# A helical minibinder against the ribonuclease VapC

Let's begin with a leucine. It sat on a helix of our target, the ribonuclease VapC from Nostocales, and side chains from both the first and third helices of an 89-residue minibinder gathered around it. All the structures and binding effects we'll discuss were computed, and it would take experiments to confirm them.

Here is the target sequence: MGYLLDTNIVTYILKKNLTLNNKLRQVTRYGEEVFISCITYYEVKRGLLALNATRQLADFHQFCIDYDVLYLDDLEIIETACRIHADLKKKGRPIQDADVLIAATAITRGLILVSNDSDMGRVEEIELENWVEI

And here is the starting binder: DEDEEEEEELEEELELNYSIIKQMYEQYKKAAEEVGSEAALARADQVAEILEAIKSGEISDLDDISDALFDAFILAQEAKREIEKARLQ

The predicted pose of the binder on its target:
Amino acid sequence: MGYLLDTNIVTYILKKNLTLNNKLRQVTRYGEEVFISCITYYEVKRGLLALNATRQLADFHQFCIDYDVLYLDDLEIIETACRIHADLKKKGRPIQDADVLIAATAITRGLILVSNDSDMGRVEEIELENWVEI
Amino acid sequence: DEDEEEEEELEEELELNYSIIKQMYEQYKKAAEEVGSEAALARADQVAEILEAIKSGEISDLDDISDALFDAFILAQEAKREIEKARLQ
Repeated sequence: MGYLLDTNIVTYILKKNLTLNNKLRQVTRYGEEVFISCITYYEVKRGLLALNATRQLADFHQFCIDYDVLYLDDLEIIETACRIHADLKKKGRPIQDADVLIAATAITRGLILVSNDSDMGRVEEIELENWVEI
Repeated sequence: DEDEEEEEELEEELELNYSIIKQMYEQYKKAAEEVGSEAALARADQVAEILEAIKSGEISDLDDISDALFDAFILAQEAKREIEKARLQ
């Protein structure tokens, strides 16, 4: 079983949210894999660089040593993203391109997406968990 | 010596971060009003409350300021996402 953390979840982990960090530790102790998308890496790091947040940058870099970053390195991910985008546009319920690419990564790699954004539920094939319980 | 240098570096970092977050707040508040996003406005208002607490000295310990600015940054990013979501509609 594997998990893909979205951008908001990663930022809460960096804020040292106890619930999320305990859940992350529990999942990894049971031998389950945890990943982030390169899209999340971009979104988190661009903000930390703009903020000049040296301590949080170091924490994030350590996070990326501990958990693998998944790239858009398979055309199937892009094909899936195109299908998600087209489907949601036809339904009049689009989500942001970054979120489409993250969702497509999770679906193509057979991962559970961890997110507190209910709009991710618009994606038909997604397996979604909310570790924040908001 | 090293402790003093690290403390001075932290103070400089926090001043820069405050300025960056204030600029984000001003930009996102204006954008939230233009798109009519109540969710984005709420997050922008929370950012403003944090910045005012720092400015007034209500939050004055350097570690507390650092934590508050990171919280404000997260809120500003959430406001930006709400603005972008509203523009997709």

That leucine was the target's Leu51, covered by the binder's Asn17, Ile20, Ile21 and Phe73. Nearby, the binder's Phe70 lay against the target's Leu14, Lys15, Leu48 and Gln56. Charges flanked this patch, with the target's Arg55 on one side and its Asp99, Asp117 and Asp119 on the other.

A script chose the mutations. Each mutant was built from the current lead and compared with it, beginning with the starting design.

## The acidic patch and the far end of helix 3

We looked first at Arg81 to Tyr together with Glu84 to Ser, both on the binder's helix 3, and the prediction was reduced binding. Arg81 had formed salt bridges with the target's Asp99 and Asp117, and Glu84 had hydrogen-bonded to its Gln96. The mutant could not be placed reliably on the target. Tyrosine lacks the positive charge and serine has little reach, so either mutation could have been responsible. We kept neither.

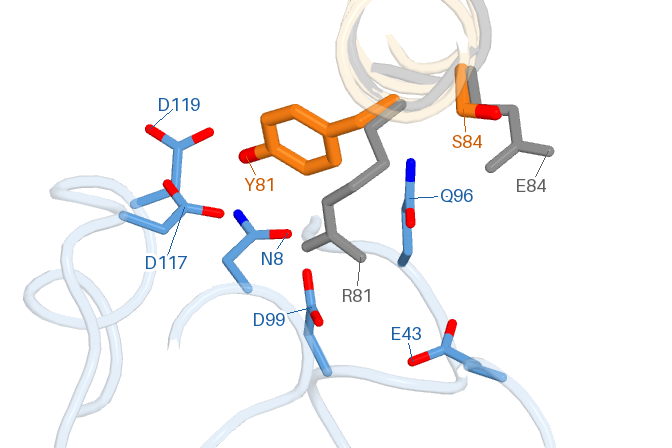
Arg81 to Tyr and Glu84 to Ser, overlaid on the earlier pose near the target's Gln96, Asp99 and Asp117, with old side chains gray, new ones orange and target residues blue. In every panel, a dashed line is a polar contact in that particular model; only those that persist from model to model count as bonds in the text.

With Lys85 changed to Tyr, the target was predicted to find the binder a looser partner. Lys85, a turn beyond Arg81, had paired with the target's Asp119. Again there was no dependable model of the complex, but this time a single mutation was involved. The acidic patch probably needed a positive charge that an aromatic ring could not supply, and the lysine stayed.

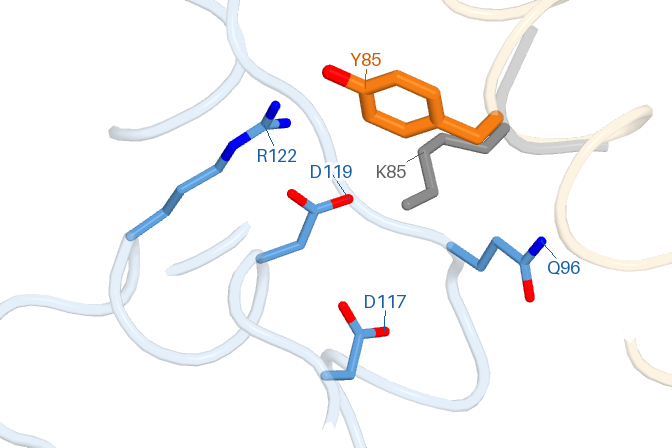
Lys85 to Tyr, superimposed on the earlier pose beside the target's Asp117, Asp119 and Arg122.

The expected effect of Glu78 to Gln was that binding got neither stronger nor weaker. This helix 3 glutamate hydrogen-bonded to the target's Tyr12, and so did the glutamine, which suggests that the contact did not need a charge. Elsewhere, the binder's Glu84 settled against the target's Gln96 and its Lys85 reached Asp117, to no net benefit. The current lead was unchanged.

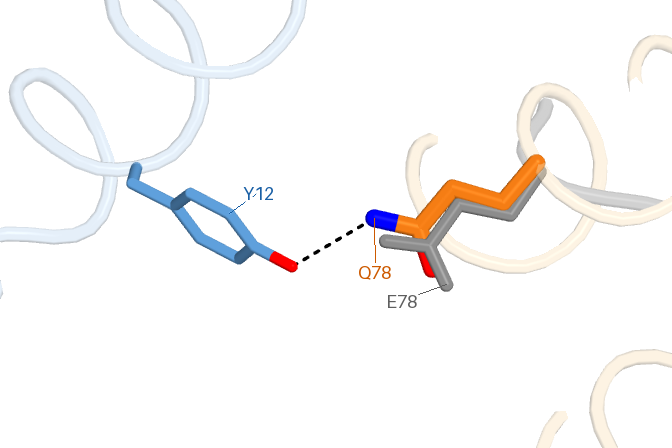
Glu78 to Gln next to the target's Tyr12.

In the Leu88 to Val mutant, the binder's modelled hold on the target was weaker. Leu88, at the tip of helix 3, had only grazed Pro94 and Gln96 in a target loop, yet with valine the binding pose became uncertain. So light a contact hardly explains that. Valine is shorter and less comfortable in a helix, which may have mattered, and we stayed with leucine.

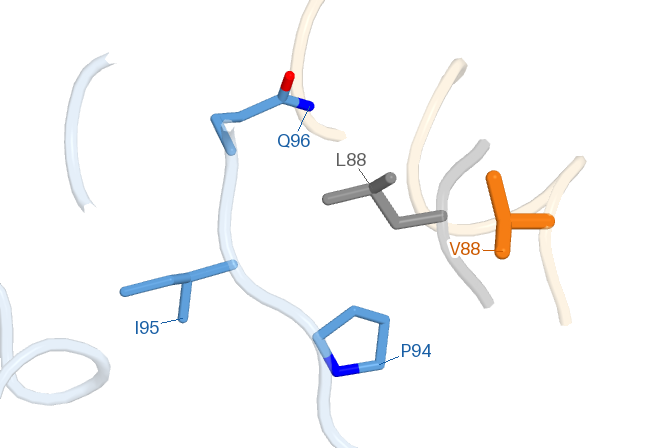
Leu88 to Val beside the target's Pro94, Ile95 and Gln96.

## Around the target's Arg55

Then we looked at Ser66 to Asp, earlier in helix 3, and the computed call was enhanced binding. The serine had just brushed the target's Arg55, whereas the aspartate made a salt bridge with it. The binder's Lys85 also picked up the target's Asp117. Putting a carboxylate beside an arginine was the most plausible source of the gain, and this mutant became the current lead.

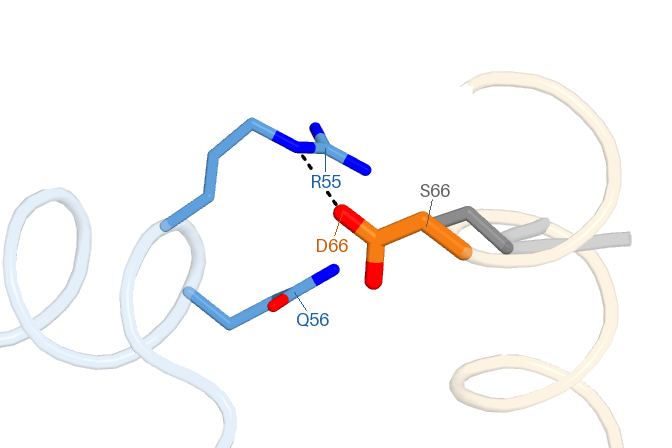
Ser66 to Asp facing the target's Arg55 and Gln56.

Given both Ile21 to Leu and Phe70 to Gln, the binder was expected to be a much looser partner. Ile21, on helix 1, had rested on the target's Leu51, while Phe70, on helix 3, had lain against its Leu14, Lys15, Leu48 and Gln56. No trustworthy pose emerged for the mutant. Replacing a buried ring with a polar amide is the more drastic chemistry, so you might suspect position 70, but neither mutation was tested alone. Both were dropped.

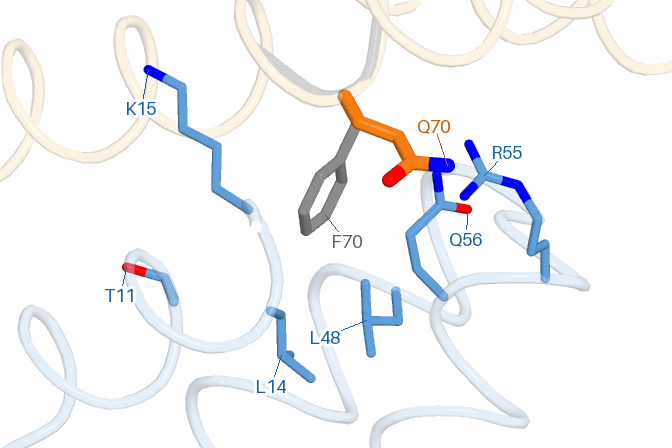
Phe70 to Gln, laid onto the earlier pose among the target's Leu14, Lys15, Leu48 and Gln56.

For Asp66 to Val, the predicted effect was weaker binding. The salt bridge to the target's Arg55 disappeared, and valine made only glancing contact with Arg55 and Gln56. The binder's Asp63 paired with the arginine instead, apparently without making up the loss. That fitted a preference for negative charge at position 66, so the aspartate remained.

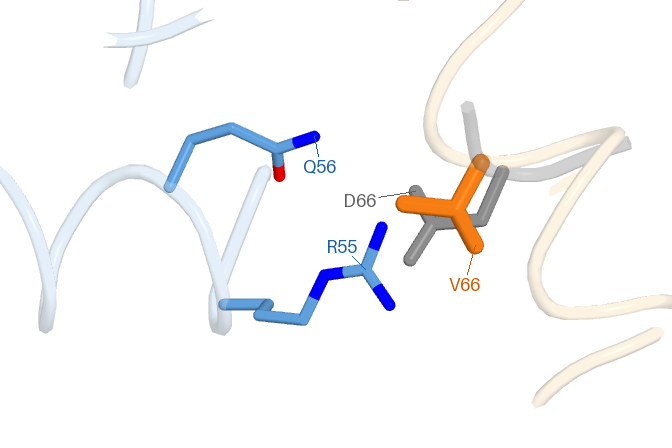
Asp66 to Val near the target's Arg55 and Gln56.

## Helices 1 and 3 around the target's Leu51

In the Glu12 to Lys mutant, the predicted hold on the target was essentially unchanged. Neither side chain at this helix 1 position kept up any contact with the target, which is presumably why even a charge reversal was tolerated. We did not carry it forward.

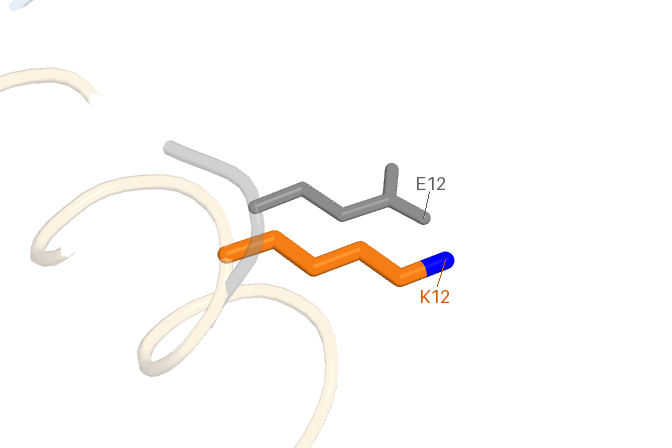
Glu12 to Lys, with no target residue near enough to show.

We turned to Phe73 to Trp, on helix 3, and the prediction was improved binding. Phenylalanine had covered the target's Gly47 and Leu51. Tryptophan covered those and extended to Thr11. A glycine leaves a hollow on the face of a helix, and the broader ring probably made better use of that space. Meanwhile, the binder's Asp66 gained a hydrogen bond to the target's Gln56, and its Asn17 lost one to the backbone of Leu51. This became the current lead.

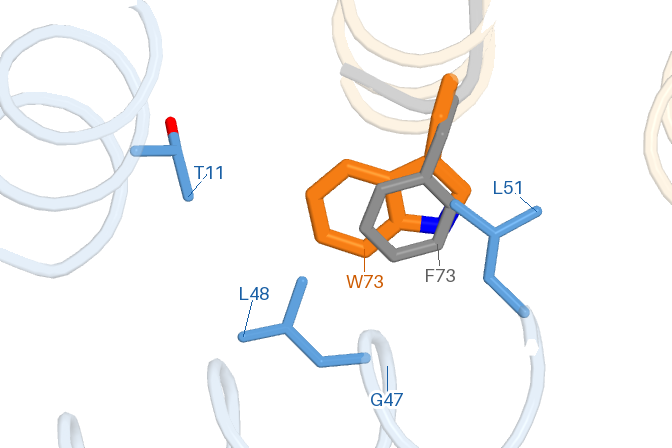
Phe73 to Trp against the target's Thr11, Gly47 and Leu51.

With Leu10 changed to Asp, the target was predicted to find a looser partner. Neither residue at this helix 1 position had a lasting contact with the target, and the binder's Asn17 even recovered its hydrogen bond to the Leu51 backbone. So the contacts did not explain the result. Aspartate may have unsettled an already acidic stretch of helix, and we kept Leu10.

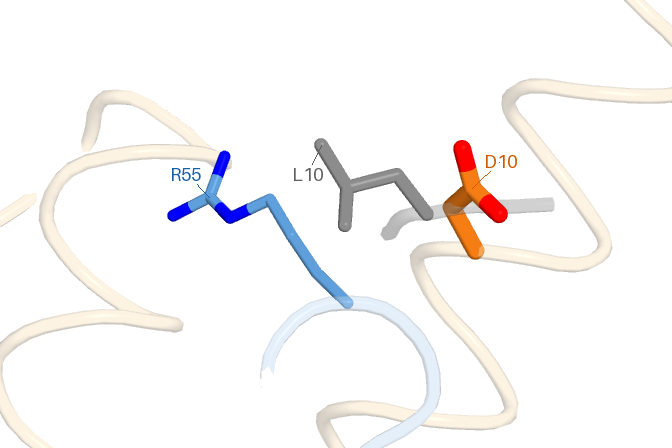
Leu10 to Asp, with the target's Arg55 nearby.

Back on helix 3, the modelled effect of Glu84 to Asp was little change in binding. The shorter acid gave up the hydrogen bond to the target's Gln96 and scarcely reached it. At the same time, the binder's Lys80 no longer sat close to the like-charged Arg46 of the target. Perhaps those effects cancelled, or perhaps both were minor. The current lead retained Glu84.

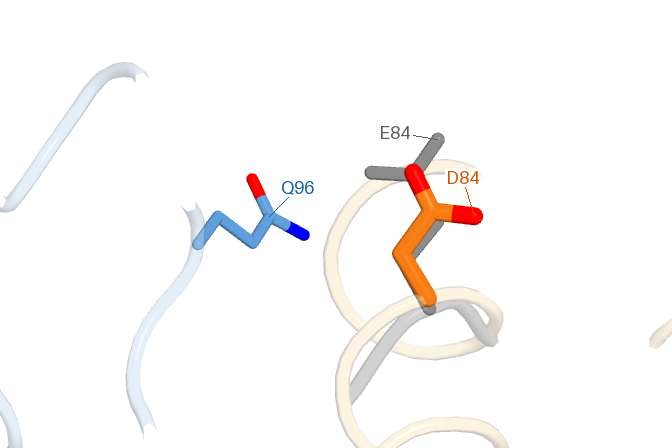
Glu84 to Asp beside the target's Gln96.

In the Ile21 to Thr mutant, the computed hold was also about the same. Isoleucine had packed against the target's Leu51, and the smaller threonine only skimmed it, while the binder's Asp66 nestled against Arg55. Position 21 therefore seemed fairly forgiving. That added to our suspicion of position 70 in the earlier double mutant, though threonine cannot speak for leucine. Ile21 stayed.

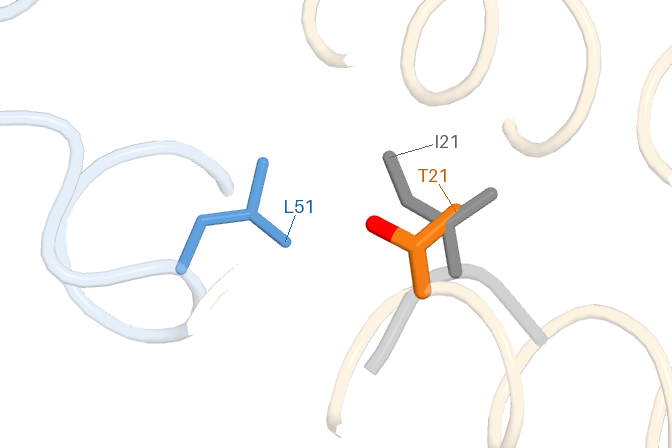
Ile21 to Thr next to the target's Leu51.

## The target's stretch from Leu51 to Gln56

We looked at Asp66 to His, and the computed call was sharply reduced binding. Aspartate had a salt bridge to the target's Arg55 and a hydrogen bond to its Gln56, but histidine hardly engaged either. The binder's Glu13 also lost its hydrogen bonds to the target's Thr54, although Asn17 regained the Leu51 backbone. Serine, valine and histidine had all fared worse than aspartate here, and none of them offered the arginine a negative charge. We kept Asp66.

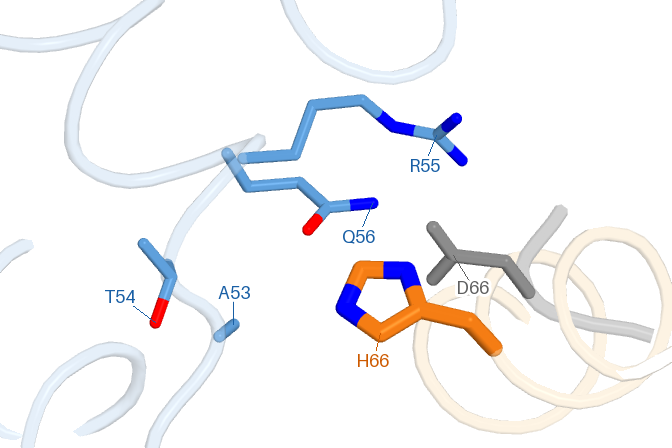
Asp66 to His near the target's Thr54, Arg55 and Gln56.

With Asn17 changed to Gln on helix 1, the target was predicted to find a much tighter partner. In the current lead, asparagine simply leaned on the target's Leu51. Glutamine preserved that packing and added a hydrogen bond to the backbone of Asn52, in the adjoining loop. One extra methylene may have given the amide the reach it needed, and glutamine also tends to suit a helix better. This mutant took over as the current lead.

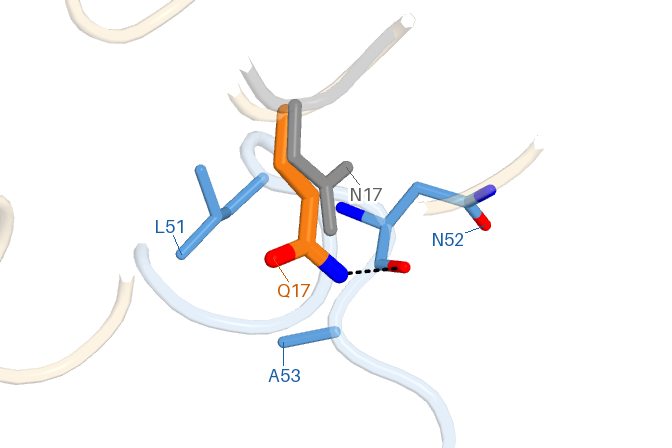
Asn17 to Gln alongside the target's Leu51, Asn52 and Ala53.

## The binder's outer surface and the middle of helix 3

The predicted effect of Glu9 to Ala was neither stronger nor weaker binding. This helix 1 position had no persistent target contact before or after, so there was apparently little to lose by trimming it. The mutation was not adopted.

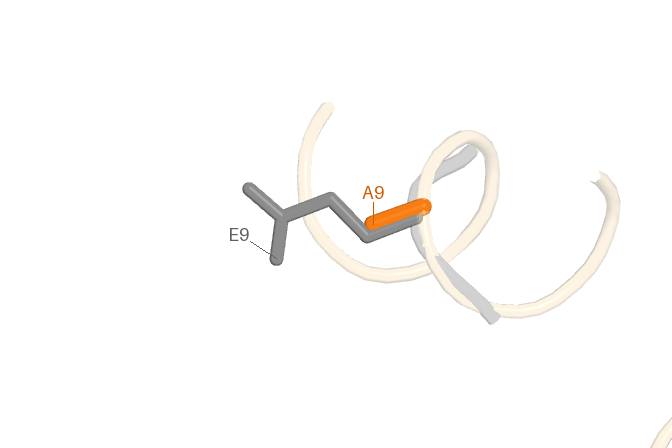
Glu9 to Ala, with no target residue close by.

In the Glu5 to Ala mutant, the expected hold was likewise unchanged. Position 5 lay near the start of the binder, and neither glutamate nor alanine engaged the target in any sustained way. The current lead stood.

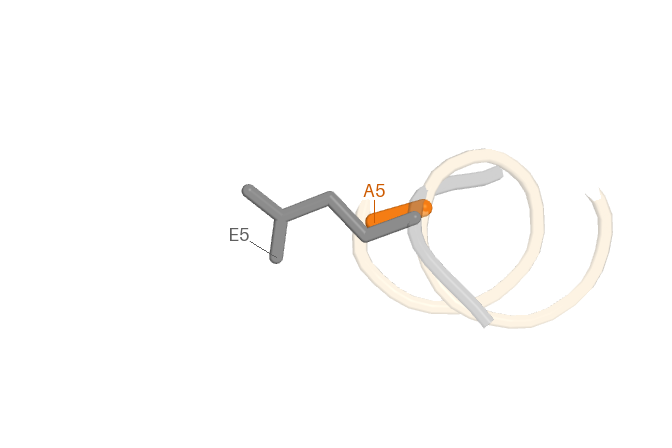
Glu5 to Ala, too far from the target for any of its residues to appear.

We looked at Ala40 to Gly together with Gln77 to Arg, and the prediction was enhanced binding. Position 40, on helix 2, made no regular target contact either way. Gln77, on helix 3, had made none either, but the arginine packed against the target's Thr7, hydrogen-bonded to Asn8 and formed a salt bridge with Glu43.

Other contacts shifted too. The binder's Gln17 traded its hydrogen bond to Asn52 for packing on the target's Ala53, Glu13 came against Asn52, and Asp67 replaced Asp63 as a partner for Arg55. The long, positive arginine is the natural explanation for the gain, but the mutations were never separated, so that remains an inference. Both were carried forward.

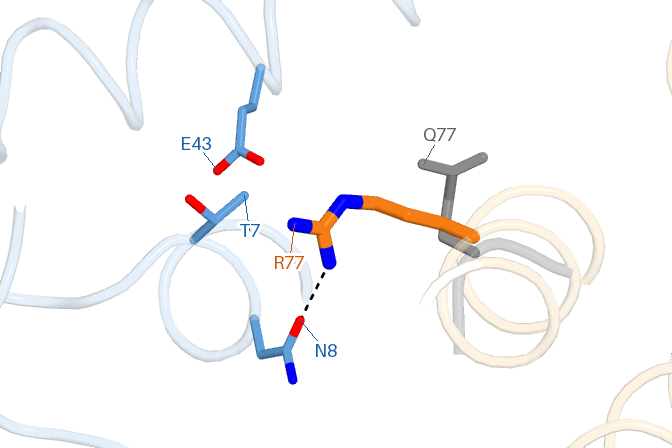
Gln77 to Arg among the target's Thr7, Asn8 and Glu43.

## The interface as a whole

That mutant was the best design overall, with a confidently modelled interface and predicted binding far stronger than at the start. It carried Asn17 to Gln, Ala40 to Gly, Ser66 to Asp, Phe73 to Trp and Gln77 to Arg.

Here is its sequence: DEDEEEEEELEEELELQYSIIKQMYEQYKKAAEEVGSEAGLARADQVAEILEAIKSGEISDLDDIDDALFDAWILAREAKREIEKARLQ

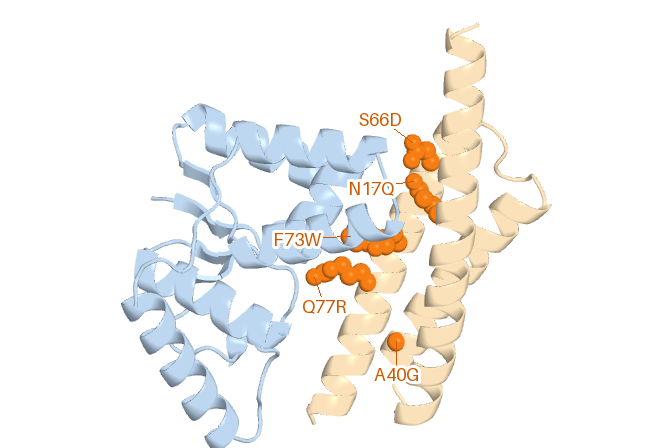
The final complex, with the target pale blue, the binder pale orange and the side chains that differ from the start as orange spheres.

So what did this target want? The predictions favored an aromatic center, with the binder's Trp73 over the target's Thr11, Gly47 and Leu51, and Phe70 beside it. On helix 1, they favored glutamine at 17, long enough to reach the loop after Leu51, with Ile20 and Ile21 completing the packing and Glu13 bonding to Thr54.

Around that center, they favored complementary charges. Aspartate at binder position 66 suited the target's Arg55, alongside Asp67. Arg81 and Lys85 met the acidic patch, and Arg77 met Glu43, although of these only Lys85 was tested alone. Binder positions 5, 9, 12, 21, 78 and 84 tolerated the single mutations tried.

The predictions argued against uncharged residues at 66, tyrosine at 85 and, less directly, losing Arg81 or the ring at 70. They also favored leaving Leu10 and Leu88 alone, even though those residues had shown little or no contact with the target when they were mutated.